# Changes at the interface of an antibody Fv with a TlpA family disulfide reductase

The surface covered by this binder combined a greasy patch of tryptophan, prolines and methionine with a lysine on one side and a glutamate on the other. It belonged to a TlpA family protein disulfide reductase from a Vulcanimicrobiota bacterium, and the binder was an antibody Fv, a paired heavy-chain and light-chain variable domain. Everything reported here, structures and outcomes alike, was computed by a model judging its own predicted interfaces; nothing was measured.

Target sequence: MAKASSVLGVLCTALLAGCAHGSATQGASGTTQPQRAHAGSPAPGWTETSLPGPRLSSDSLRGKAVYLNFFATWCPPCNQEAPAIDALQREYGSRGLQVVGVDVLENAAKAQSFRDGHRLHYPVVVDTGVLRDAYDINGMPVHAFIDRGGILRKVVVGEMSPEAMRGNVEEILR

Starting binder sequence, heavy-chain then light-chain: VH: EVQLVESGGGLIQPGGSLRLSCVVSGFTIRNYFLSWIRQAPGKGLEWVSVIDIGGNTYYADSVKGRFTISRDSSQNTLYLQMNSLRAEDTAVYYCARDYGPQRAWGQGTLVTVSS VL: DIQMTQSPSPLSASVGDRVTITCQASQDVLPALNWYQQKPGKAPKLLIHDADDLAAGVPSRFSGSGSGTDFTFTISSLQPEDIATYYCQQIYSSSATFGGGTKVEIK

Residues were numbered sequentially along each chain, not by an antibody scheme. In the starting model the heavy-chain lay over target Trp74, Pro76, Pro77, the loop Asn138 to Met140, and the stretch from Val157 to Glu159. The light-chain covered Thr73, Asn79, Lys110, Phe114 and His118, with three aspartates (50, 52 and 53) gathered near Lys110. Each mutant below was built on the incumbent, the best design up to that point.

## Heavy-chain Asp52Tyr

For heavy-chain Asp52Tyr, predicted binding to the target was much higher, and the mutant became the incumbent. Asp52, in CDR-H2, had sat close to target Glu159, a residue of like charge. Tyr52 packed instead against target Pro76 and Pro77, while heavy-chain Phe33 gained contacts with Trp74 and Cys75. The likely reason is that an acid was removed from an acidic neighbor and an aromatic ring was supplied to the prolines.

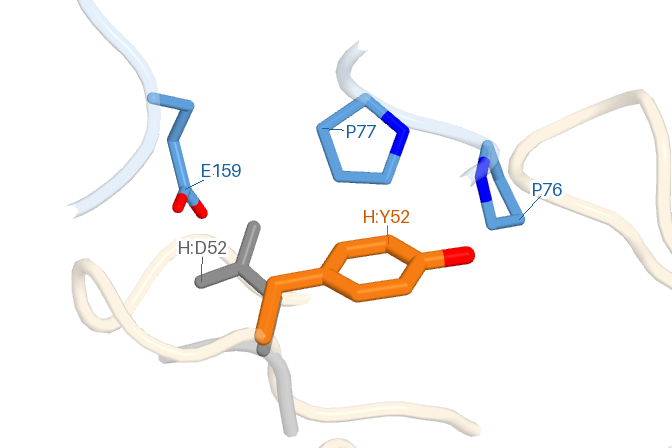
Heavy-chain Asp52Tyr, with the old side chain in gray, the new one in orange and target residues Pro76, Pro77 and Glu159 in blue. Dashes in these pictures mark polar contacts in a single prediction; a bond that most other predictions lack is treated as absent in the text.

## Heavy-chain Gly100Met

Heavy-chain Gly100Met, applied to the incumbent, yielded a predicted looser binder of the target, and the change was not kept. Gly100, in CDR-H3, had made only marginal contact with target Trp74. Met100 made no lasting contact at all, despite its longer, nonpolar side chain. The contacts alone do not account for the loss.

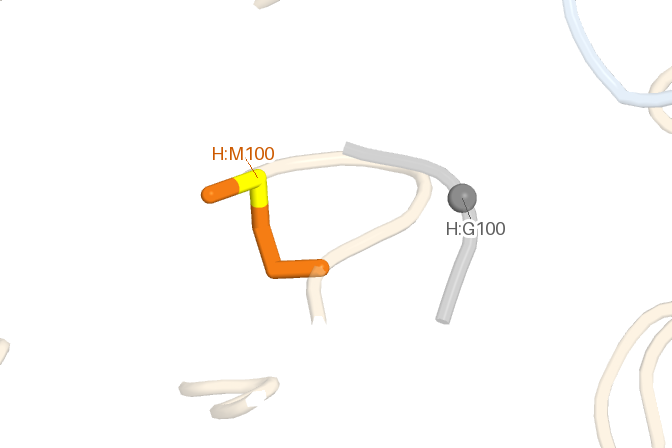
Heavy-chain Gly100Met, with the old binder laid onto the new pose and no target residue close enough to be drawn.

## Light-chain Asp53Trp

Light-chain Asp53Trp was predicted to leave binding to the target about the same, so the incumbent stood. Asp53, in CDR-L2, had formed a salt bridge with target Lys110. Trp53 gave that up and packed across Glu106, Asn107 and Lys110. Nearby, light-chain Asp50 gained a hydrogen bond to Thr73 but lost its packing on Trp74. The broad contact of the larger ring may have offset the lost charge pairing.

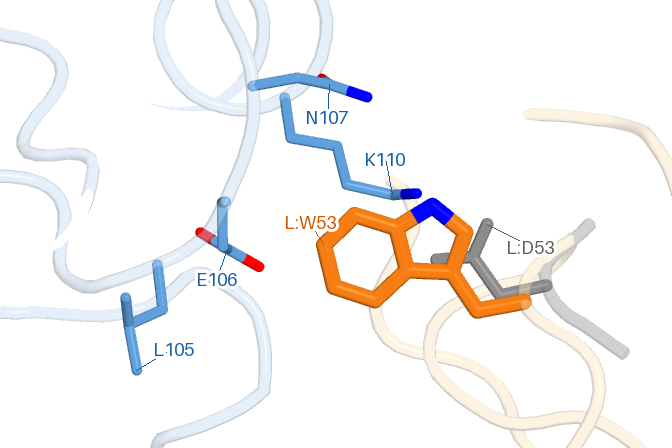
Light-chain Asp53Trp beside target residues Leu105, Glu106, Asn107 and Lys110.

## Heavy-chain Phe33Trp/Gln102Val/light-chain Asp52Gly

The predicted outcome for heavy-chain Phe33Trp/Gln102Val/light-chain Asp52Gly was a large loss of affinity, and none of the three was carried forward. In CDR-H1, Phe33 had packed on target Trp74, Cys75, Pro76, Pro77 and Met140. Trp33 kept most of that packing, and its side chain hydrogen-bonded to the backbone of Met140. Position 102, in CDR-H3, made no lasting contact before or after. Gly52, in CDR-L2, could not form the salt bridge that Asp52 had made with Lys110, although light-chain Asp50 formed one in its place. Losing an acid beside a lysine may have contributed, but the three changes were not separated.

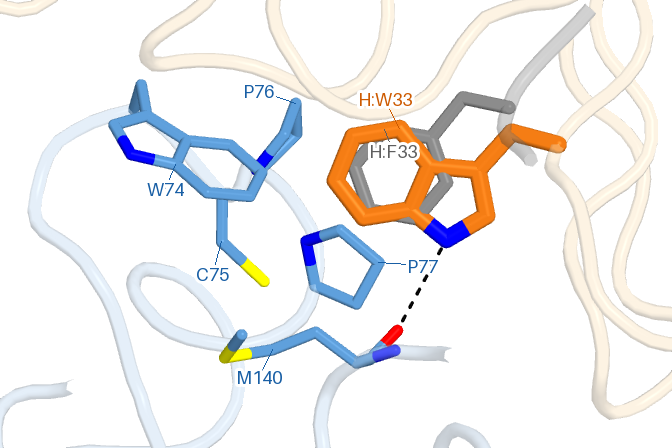
Heavy-chain Phe33Trp beside target residues Trp74, Cys75, Pro76, Pro77 and Met140.

## Heavy-chain Phe33Lys

Once heavy-chain Phe33Lys was in the sequence, affinity was predicted to be far lower, and the incumbent kept Phe33. The phenylalanine had rested on target Trp74, Cys75, Pro76, Pro77 and Met140. For Lys33 the model offered no placement reliable enough to read contacts from. A plausible reason is that a charged, flexible side chain is a poor substitute for an aromatic ring on such a nonpolar patch.

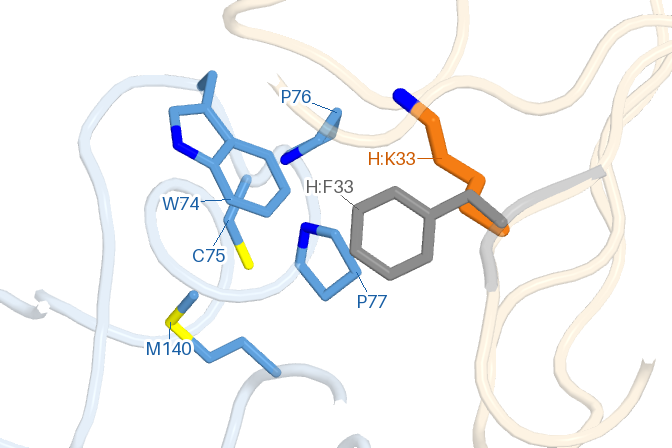
Heavy-chain Phe33Lys, laid onto the earlier design's pose, with target residues Trp74, Cys75, Pro76, Pro77 and Met140.

## Heavy-chain Phe33Ile/Tyr99Arg/light-chain Leu30Ile

Heavy-chain Phe33Ile/Tyr99Arg/light-chain Leu30Ile scored as a large predicted loss, and the incumbent was unchanged. Ile33 touched only Pro77 of the five target residues that Phe33 had covered. Arg99, in CDR-H3, still packed on Trp74 as Tyr99 had. In CDR-L1, Ile30 kept Leu30's contact with Phe114 and added Thr73. The smaller, non-aromatic residue at heavy-chain 33 is the clearest deficit, though the mutant does not prove it responsible.

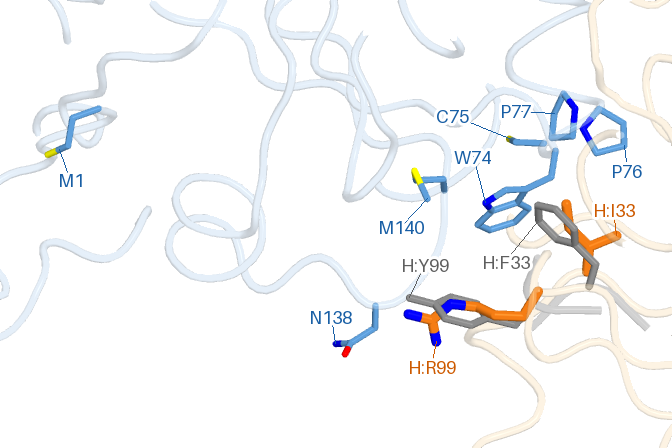
Heavy-chain Phe33Ile and Tyr99Arg beside target residues Met1, Trp74, Cys75, Pro76, Pro77, Asn138 and Met140.

## Heavy-chain Tyr32Glu/Tyr99Lys/Gly100Leu

For heavy-chain Tyr32Glu/Tyr99Lys/Gly100Leu, binding to the target was predicted to be lower, and the changes were dropped. Residue 32, in CDR-H1, had no lasting target contact in either form. Lys99 packed on Trp74 like the tyrosine before it, and its side chain also hydrogen-bonded to the backbone of Asn138. Leu100 packed on Trp74, which Gly100 had scarcely reached. Against these gains, the backbones of heavy-chain Gly54 and Asn56 lost hydrogen bonds to Glu159, and that of light-chain Tyr92 lost one to Asn79. Those losses may have outweighed the new contacts.

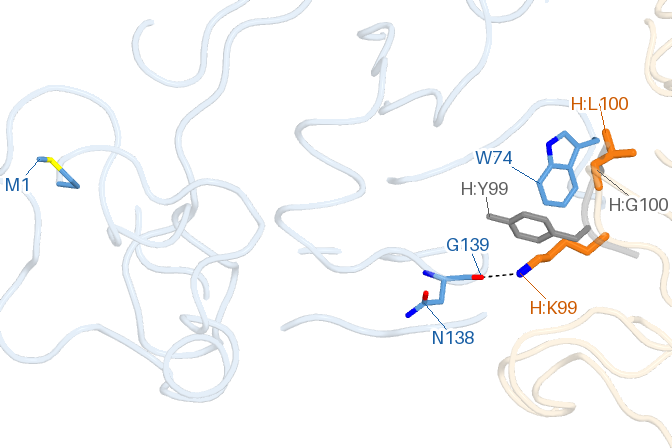
Heavy-chain Tyr99Lys and Gly100Leu beside target residues Met1, Trp74, Asn138 and Gly139.

## Heavy-chain Asn31Arg/light-chain Leu30Glu/Asp52Arg

Heavy-chain Asn31Arg/light-chain Leu30Glu/Asp52Arg yielded a predicted binder far looser than the incumbent, which was retained. Asn31, in CDR-H1, had lightly touched target Asn138 and Gly139; Arg31 formed a salt bridge with Asp136. On the light-chain, Glu30 lost Leu30's packing on Phe114, and Arg52 lost Asp52's salt bridge with Lys110. Placing a positive charge near that lysine was probably unfavorable, but the share of each change is unknown.

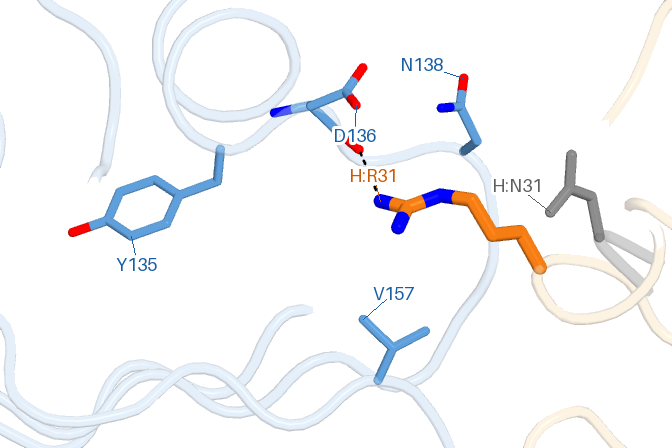
Heavy-chain Asn31Arg beside target residues Tyr135, Asp136, Asn138 and Val157.

## Light-chain Leu30Thr

Light-chain Leu30Thr was predicted to weaken binding to the target, and Leu30 stayed in the incumbent. The leucine had packed on target Phe114. Thr30 did no more than graze Ser113. Here the change stood alone, and the likely reason is that threonine is smaller and more polar than the leucine that had met the phenylalanine.

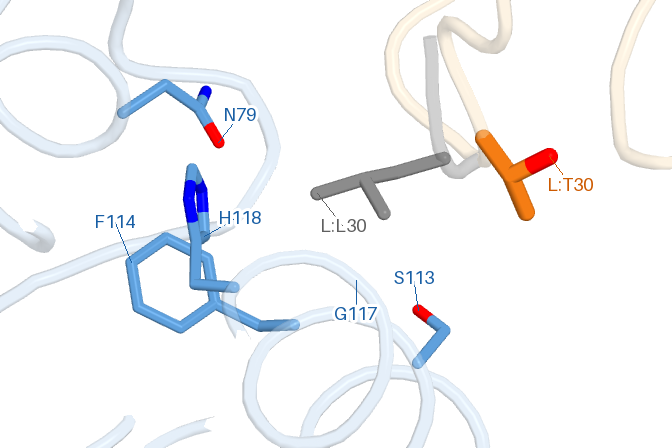
Light-chain Leu30Thr beside target residues Asn79, Ser113, Phe114, Gly117 and His118.

## Heavy-chain Phe33Val/Ile53Asp/light-chain Tyr92Trp

The predicted outcome for heavy-chain Phe33Val/Ile53Asp/light-chain Tyr92Trp was a large loss of affinity, and the incumbent held. Phe33 had covered the Trp74 to Pro77 patch and Met140, Ile53 in CDR-H2 had packed on Gly139 and Gly158, and Tyr92 in CDR-L3 had packed on Asn79 and His118, with a backbone hydrogen bond to Asn79. None of the replacements could be placed reliably. Asp53 would have brought a negative charge to a nonpolar contact near Glu159, a probable handicap, but the changes came together.

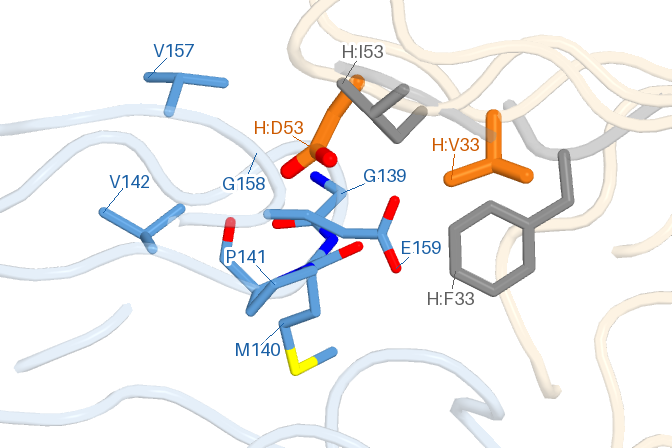
Heavy-chain Ile53Asp and Phe33Val beside target residues Gly139, Met140, Pro141, Val142, Val157, Gly158 and Glu159.

## Heavy-chain Asn31Tyr

With heavy-chain Asn31Tyr in the sequence, affinity was predicted to be lower, and Asn31 was retained. Tyr31 packed on target Asn138, where the asparagine had made only slight contact. Elsewhere, heavy-chain Asn56 lost its hydrogen bonds to Glu159, and light-chain Tyr92 lost its backbone hydrogen bond to Asn79. The added aromatic contact apparently did not repay those polar losses.

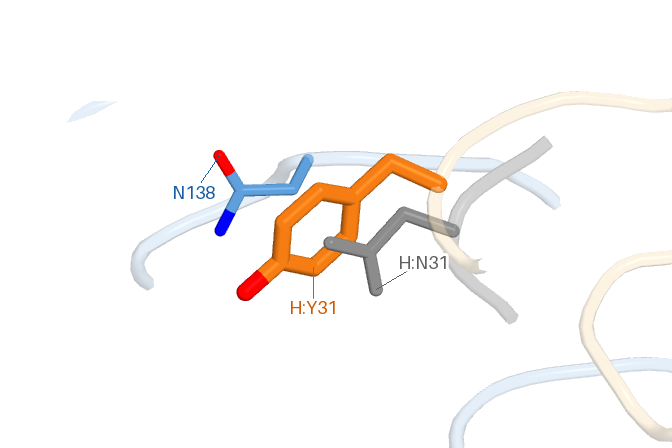
Heavy-chain Asn31Tyr beside target residue Asn138.

## Heavy-chain Asn56Arg/Gln102Met/light-chain Tyr92Gln

Heavy-chain Asn56Arg/Gln102Met/light-chain Tyr92Gln scored as a large predicted loss, and no change was carried forward. Asn56, in CDR-H2, had packed on target Glu159 and hydrogen-bonded to it through both backbone and side chain. Gln102 had no lasting contact, while Tyr92 had packed on Asn79 and His118. The new side chains had no dependable placement, so the contacts cannot explain the result, even though arginine's charge is opposite to that of Glu159.

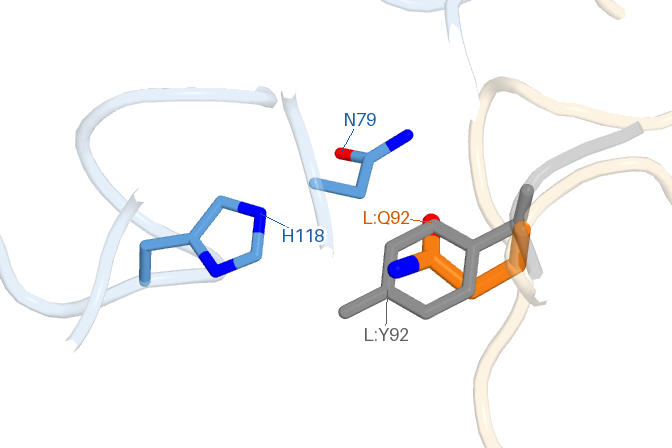
Light-chain Tyr92Gln, laid onto the earlier design's pose, with target residues Asn79 and His118.

## Heavy-chain Gly54Arg/light-chain Pro31Val/Ile91Val

For heavy-chain Gly54Arg/light-chain Pro31Val/Ile91Val, predicted binding to the target was higher, and all three changes entered the incumbent. Gly54, in CDR-H2, had offered only a backbone hydrogen bond to target Glu159. Arg54 kept it, added a side-chain hydrogen bond to the Glu159 backbone, and packed on Val156, Val157, Gly158 and Glu159. On the light-chain, Val31 still packed on Thr73 and Lys110, and Val91 on Trp74. A long, positive side chain beside a glutamate probably helped, although the mutant did not isolate it.

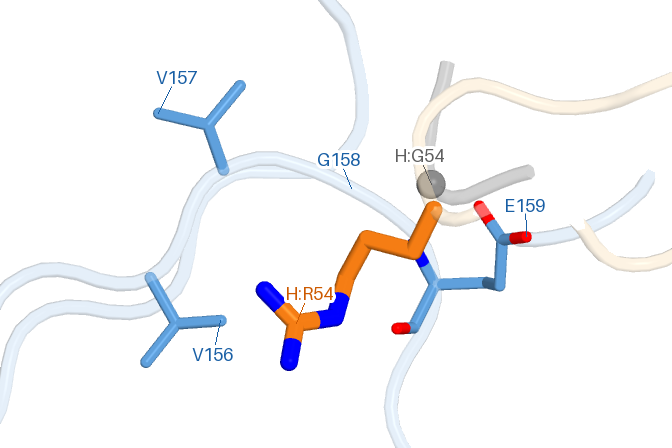
Heavy-chain Gly54Arg beside target residues Val156, Val157, Gly158 and Glu159.

## Heavy-chain Tyr52Glu

Heavy-chain Tyr52Glu was predicted to weaken binding to the target, and the incumbent kept Tyr52. Both residues packed on target Pro77 and Glu159, but Glu52 put like charges close together. Heavy-chain Phe33 also lost its contacts with Cys75 and Met140. Repulsion between the two acids is the likely reason, in keeping with the earlier replacement of Asp52.

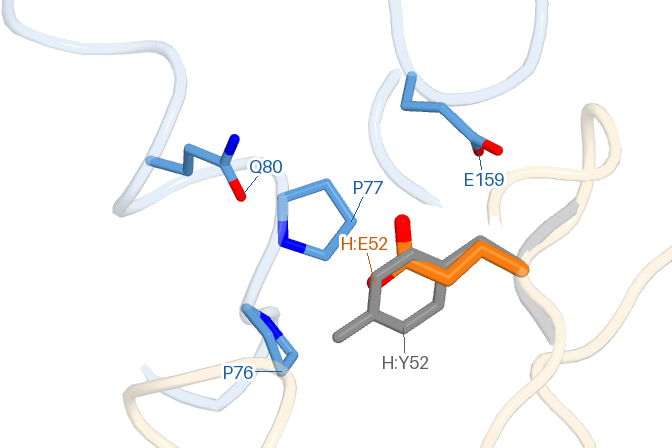
Heavy-chain Tyr52Glu beside target residues Pro76, Pro77, Gln80 and Glu159.

## The best design

The best design overall carried heavy-chain Asp52Tyr and Gly54Arg with light-chain Pro31Val and Ile91Val, and was predicted to bind far better than the starting binder.

Final binder sequence, heavy-chain then light-chain: VH: EVQLVESGGGLIQPGGSLRLSCVVSGFTIRNYFLSWIRQAPGKGLEWVSVIYIRGNTYYADSVKGRFTISRDSSQNTLYLQMNSLRAEDTAVYYCARDYGPQRAWGQGTLVTVSS VL: DIQMTQSPSPLSASVGDRVTITCQASQDVLVALNWYQQKPGKAPKLLIHDADDLAAGVPSRFSGSGSGTDFTFTISSLQPEDIATYYCQQVYSSSATFGGGTKVEIK

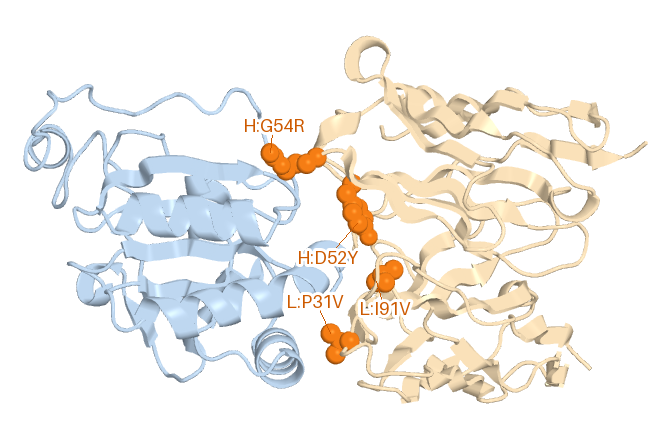
The whole final complex, with the target in pale blue, the binder in pale orange and the side chains that differ from the start as orange spheres.

## What this target wants from a binder

The predictions favored an aromatic residue over the Trp74 to Pro77 patch. Phenylalanine at heavy-chain 33 was never bettered: lysine failed alone, while tryptophan, isoleucine and valine failed only in company. At heavy-chain 52, tyrosine was preferred to either acid, each comparison being a single change. Near Glu159, the predictions thus advise against acids and favor arginine at heavy-chain 54, the latter with less certainty. A nonpolar residue at heavy-chain 53 and asparagine at 56 look worth keeping, but their replacements were tested only in combinations.

At the edges, small or modest residues fared best. Heavy-chain Asn31 outdid tyrosine, and Gly100 outdid methionine, even where the contacts gave little reason. On the light-chain, leucine at 30 suited Phe114 better than threonine did.

Lys110 called for acids at light-chain 50 and 52. Both mutants that lost Asp52 were predicted to be much worse, though each carried other changes. Position 53 was more forgiving, since tryptophan matched aspartate there. Valine was acceptable at light-chain 31 and 91 within the best design, and Tyr92 is best left alone until its replacements are tested singly.